Interviewer: The binder covers a pair of helices and the neighbouring loops on the HNH domain of Cas9 from Corynebacterium diphtheriae. The target sequence is: TEKRAREMDGDMRRRAARNAKLFQEMQEKLNVQGKPSRADLWRYQSVQRQNCQCAYCGSPITFSNSEMDHIVPRAGQGSTNTRENLVAVCHRCNQSKGNTPFAIWAKNTSIEGVSVKEAVERTRHWVTDTGMRSTDFKKFTKAVVERFQRATMDEEIDARSM

The starting minibinder, 88 residues long, is: MRERARRLKERYRRAAESFRRIAEEARAAGETWVGRYYEEEHSIKASLAEAYEKIENGEISTAGELLDILSSDIDLMDEYDLLREALE

How do they meet?

Designer: The binder's first two helices lie along the target stretch bearing M12, A16 and F23, while a binder loop reaches target R38, W42 and R83. All structures and effects on binding described here are computed predictions, not laboratory measurements.

Interviewer: What does R14E do in the binder's first helix?

Designer: It is predicted to be tolerated, without gain, so the baseline stays. Reversing the charge exchanges a salt bridge to target D9 for packing against target A5 and R6 and hydrogen bonds to the nearby backbone, apparently an even trade.

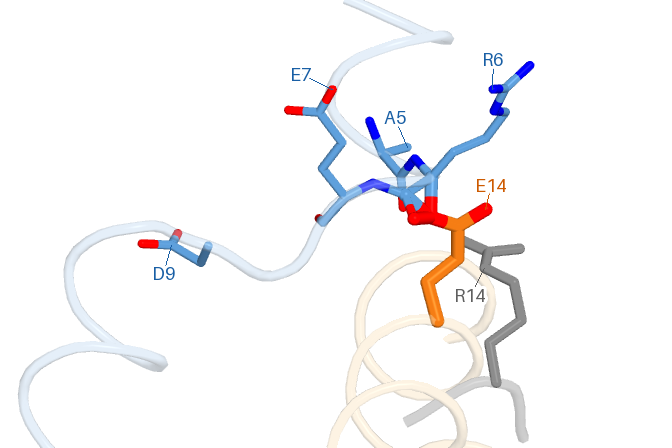
R14E beside target A5, R6, E7 and D9, with the old side chain gray, the new one orange and the target blue. In every panel, a dashed line is a polar contact in that particular model; only those that persist from model to model count as bonds in the text.

Interviewer: And W33F, S72A and I74P together?

Designer: The modelled interface improves, and this becomes the baseline. In the second helix, F33 keeps target F23 and Q27 but loses tryptophan's hydrogen bond and wider reach. The backbone of binder A72 bonds to target N81, while P74 adds target N81, T82 and L86 to isoleucine's partners, W42 and R83. This variant cannot apportion the credit.

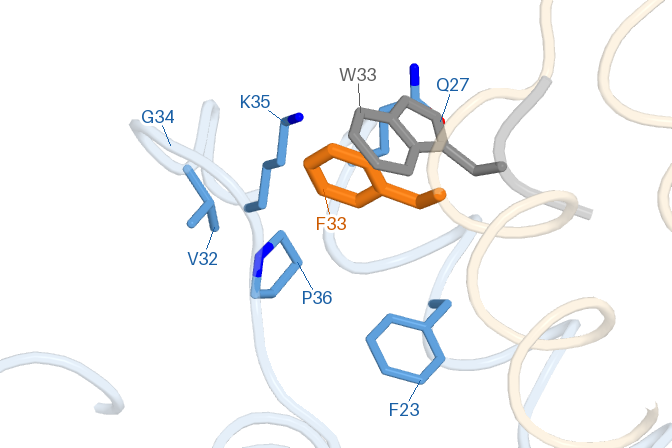
W33F with target F23, Q27, K35 and P36.

Interviewer: How about R11Y with T32Y?

Designer: The ranking barely moves, and neither is kept. Y11 replaces a salt bridge to target D9 with a hydrogen bond and meets target M12. Binder position 32 has no lasting contact either way, and the binder shifts on the target.

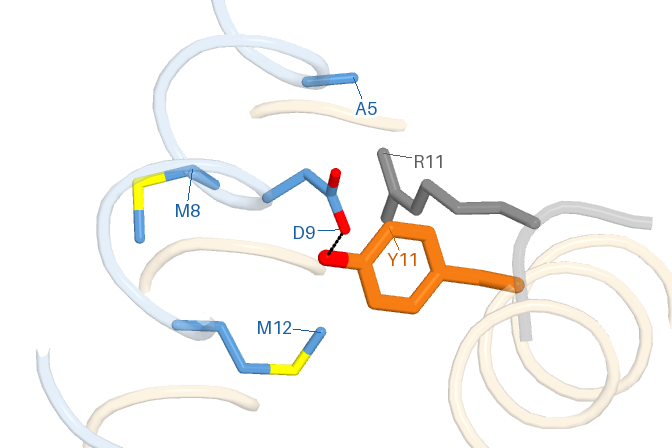
R11Y with target A5, M8, D9 and M12.

Interviewer: What about S71D in the third helix?

Designer: It ranks slightly higher and is carried forward. Serine only grazes target N81, whereas D71 bonds to it through the backbone and forms a salt bridge with target R74. An acid plausibly suits this arginine-bearing loop.

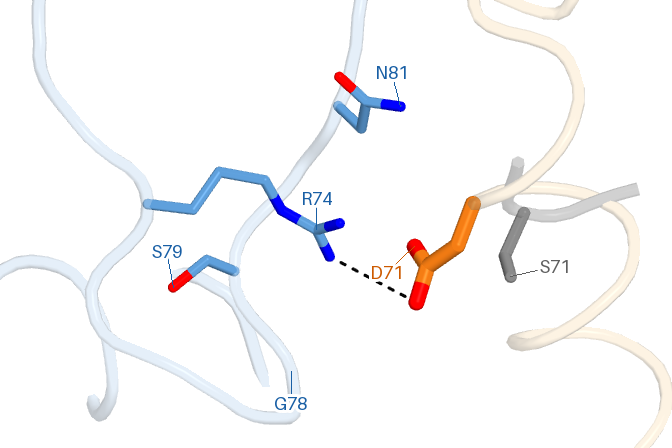
S71D with target R74, G78, S79 and N81.

Interviewer: Suppose the second helix takes I44W and K45F?

Designer: The variant ranks far lower and is dropped. In the baseline, I44 rests against target R38 and K45 against target M12. The variant has no reliably predicted placement, so crowding by the two rings is only a guess.

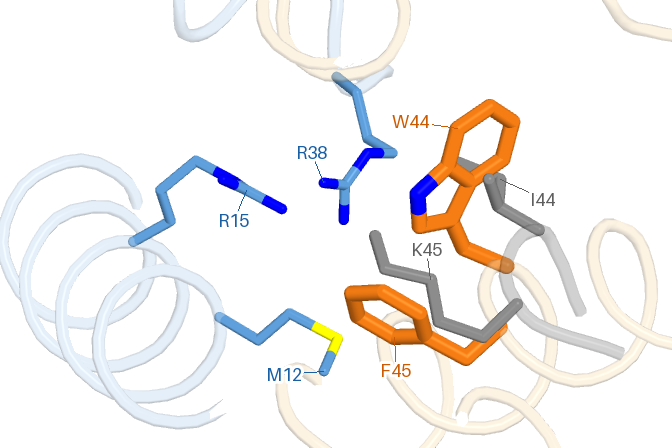
I44W and K45F with target M12, R15 and R38.

Interviewer: What comes of E40S, D71S and M77E?

Designer: They are expected to reduce affinity, so the baseline stands. S40 hydrogen-bonds to target R38 instead of packing against it, S71 trades the salt bridge to target R74 for a hydrogen bond, and E77 nearly loses methionine's contact with target T82. Reduced packing may be the cost.

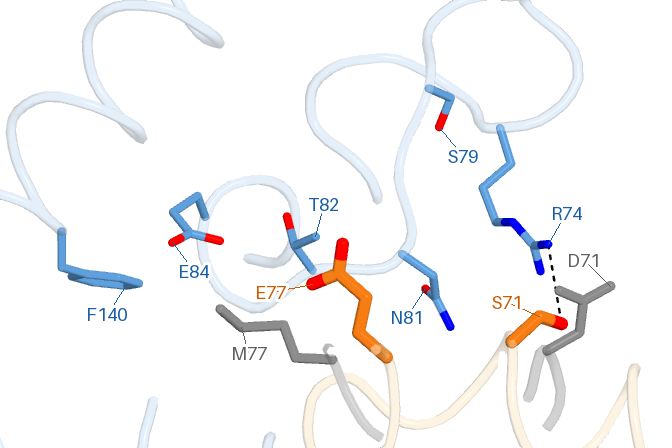
D71S and M77E with target R74, N81, T82 and E84.

Interviewer: And D71S paired with I60V?

Designer: That is predicted to be tolerated, though it is not adopted. Binder position 60 stays off the interface, and S71 loses the salt bridge but keeps its backbone bond to target N81. The charge here seems a small benefit, so the previous loss probably involves E40S or M77E.

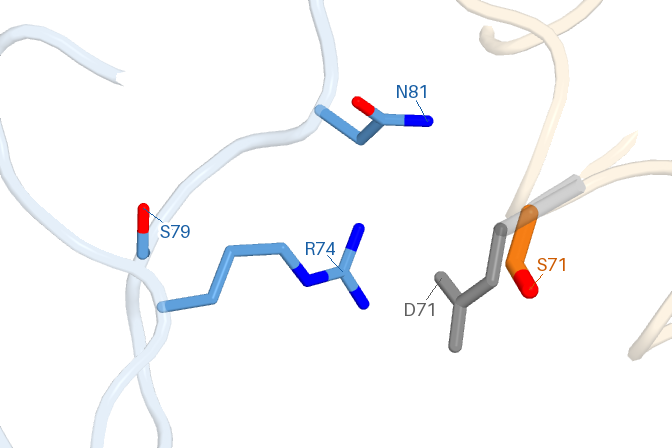
D71S with target R74, S79 and N81.

Interviewer: What does I44L do alone?

Designer: The modelled interface deteriorates, and isoleucine stays. Leucine loses the contact with target R38, as does binder Y37. The two side chains are equal in size but branch differently, so shape appears to matter here.

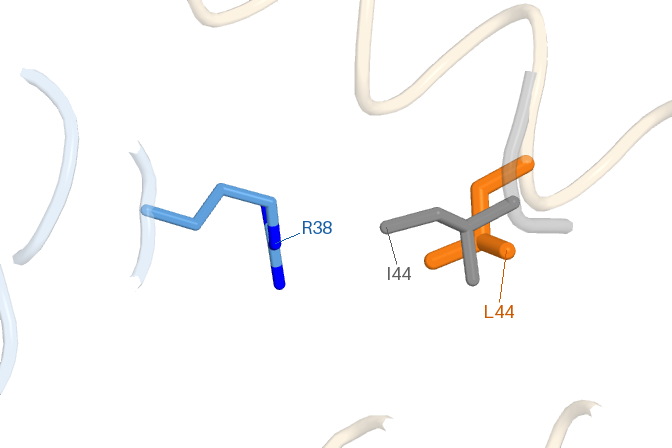
I44L with target R38.

Interviewer: How do F33Y and E40M fare?

Designer: The pair is predicted to be advantageous and enters the baseline. F33 by now touches only target Q27, while Y33 also covers F23, Q24 and E28. M40 keeps glutamate's packing against target R38 and adds F23. Covering that aromatic ring from both positions may explain the gain, though neither mutation is isolated.

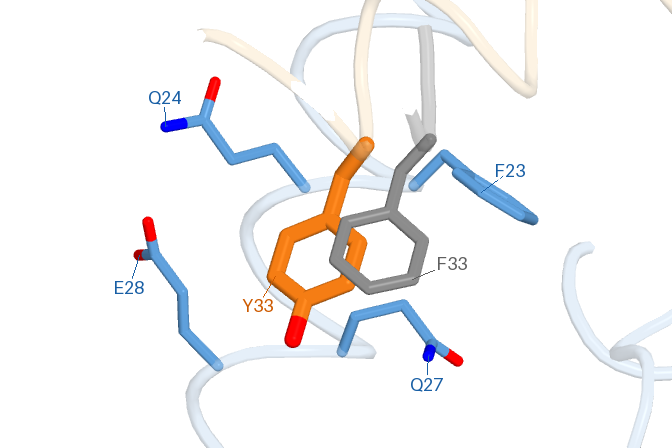
F33Y with target F23, Q24, Q27 and E28.

Interviewer: Then M40F?

Designer: It ranks lower, so methionine remains. Phenylalanine still meets target R38 but exchanges F23 for P36. A flexible chain may fit between target F23 and R38 better than a rigid ring does.

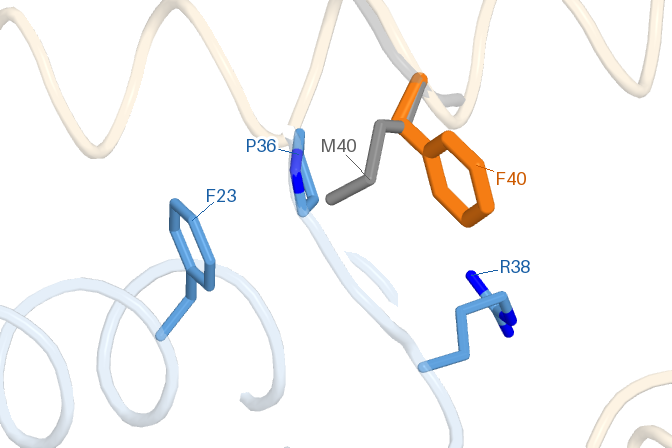
M40F with target F23, P36 and R38.

Interviewer: What about D73Q, L76D and D78K, in and just after the binder's loop?

Designer: The combination is predicted to be damaging and is set aside. Q73 loses aspartate's salt bridge to target R38 and its packing against W42, making a backbone bond to R38 instead. D76 and K78, at previously little-used positions, gain salt bridges to target R15 and D11 respectively, which apparently do not compensate.

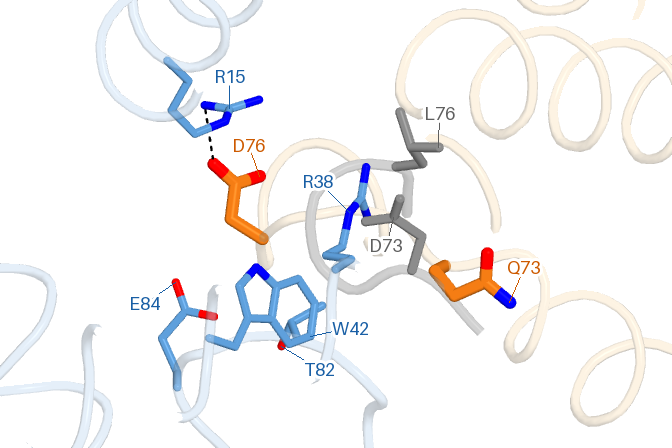
D73Q and L76D with target R15, R38 and W42.

Interviewer: And T62F with P74D?

Designer: Affinity is expected to fall, and the baseline holds. Binder position 62 has no lasting contact before or after. D74 forms a salt bridge with target R83 but gives up W42, T82 and L86, and the binder shifts. A charge probably suits this largely nonpolar patch poorly, especially near target E84.

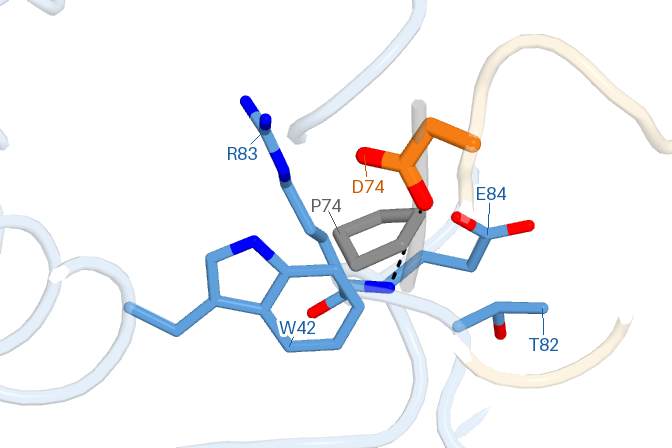
P74D with target W42, T82, R83 and E84, the old binder laid onto the new pose.

Interviewer: What if P74I restores the starting residue?

Designer: The modelled interface deteriorates sharply, so proline is retained. Isoleucine keeps target W42, T82 and R83 but misses L86, and binder Y33 and V34 both lose target Q24. These contacts hardly explain so large a drop; proline's rigidity may help shape the loop.

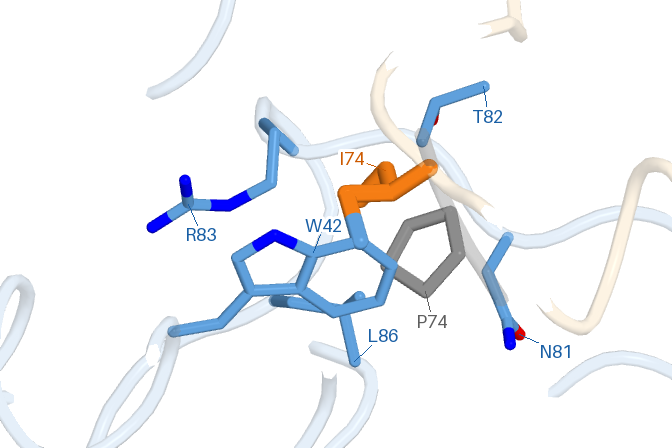
P74I with target W42, T82, R83 and L86.

Interviewer: What happens next door with D75Y?

Designer: It is predicted to be severely damaging and is rejected. Aspartate forms salt bridges with target R38 and R83, a hydrogen bond with N19 and a backbone bond with R15. Tyrosine instead lies against target R38, A39, W42 and L86, and the binder moves. A compact acid seems necessary among these arginines.

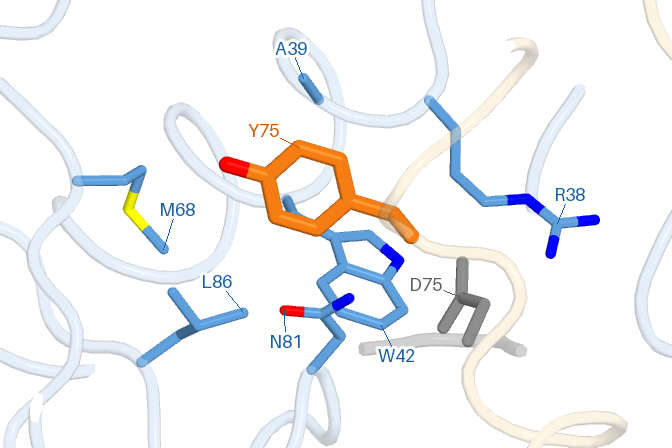
D75Y with target R38, A39, W42 and L86, the old binder laid onto the new pose.

Interviewer: And Y37F, D78V and Y80L?

Designer: This variant ranks far lower and is not kept. F37 preserves the ring's packing but loses the hydrogen bonds to target N19 and R38. V78 just brushes target M8, where aspartate has no lasting contact, and L80 meets target R160 in place of G78. The missing hydroxyl at binder position 37 is a plausible but unproven cause.

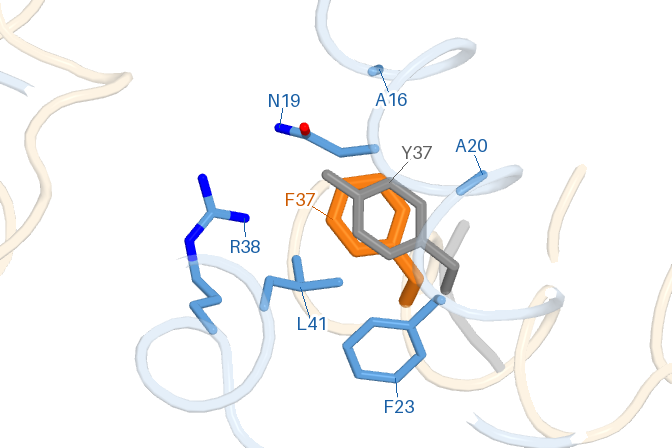
Y37F with target A16, N19, A20, F23, R38 and L41.

Interviewer: Which design is best overall?

Designer: The one carrying W33Y, E40M, S71D, S72A and I74P relative to the start. It ranks far higher than the starting design, with a confidently predicted interface. Its sequence is: MRERARRLKERYRRAAESFRRIAEEARAAGETYVGRYYEMEHSIKASLAEAYEKIENGEISTAGELLDILDADPDLMDEYDLLREALE

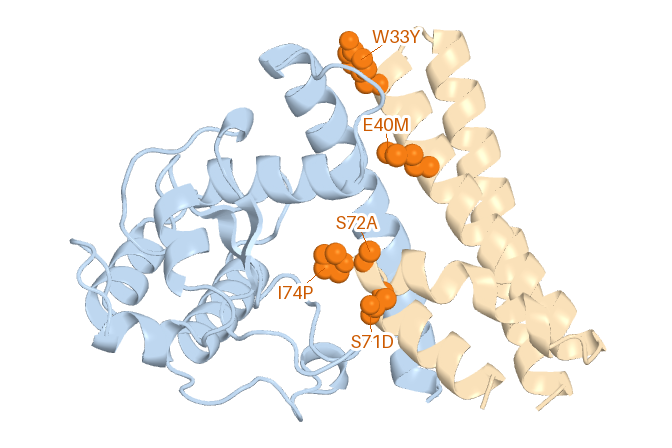
The final complex, with the target pale blue, the binder pale orange and side chains that differ from the start as orange spheres.

Interviewer: So what does this target want from a binder?

Designer: In the binder's loop, the predictions favor proline at 74 against target W42 and L86, and aspartate at 75 between target R38 and R83. An acid at binder position 73 probably helps too, and one at 71 adds a little.

Along the binder's second helix, they favor tyrosine at 33 together with flexible methionine at 40 around target F23, isoleucine at 44 against target R38, and probably a hydrogen-bonding tyrosine at 37. They disfavor rings at 40, at 75, or at 44 and 45 together, as well as leucine at 44, replacing P74, and new salt bridges that come at the expense of the loop's existing contacts.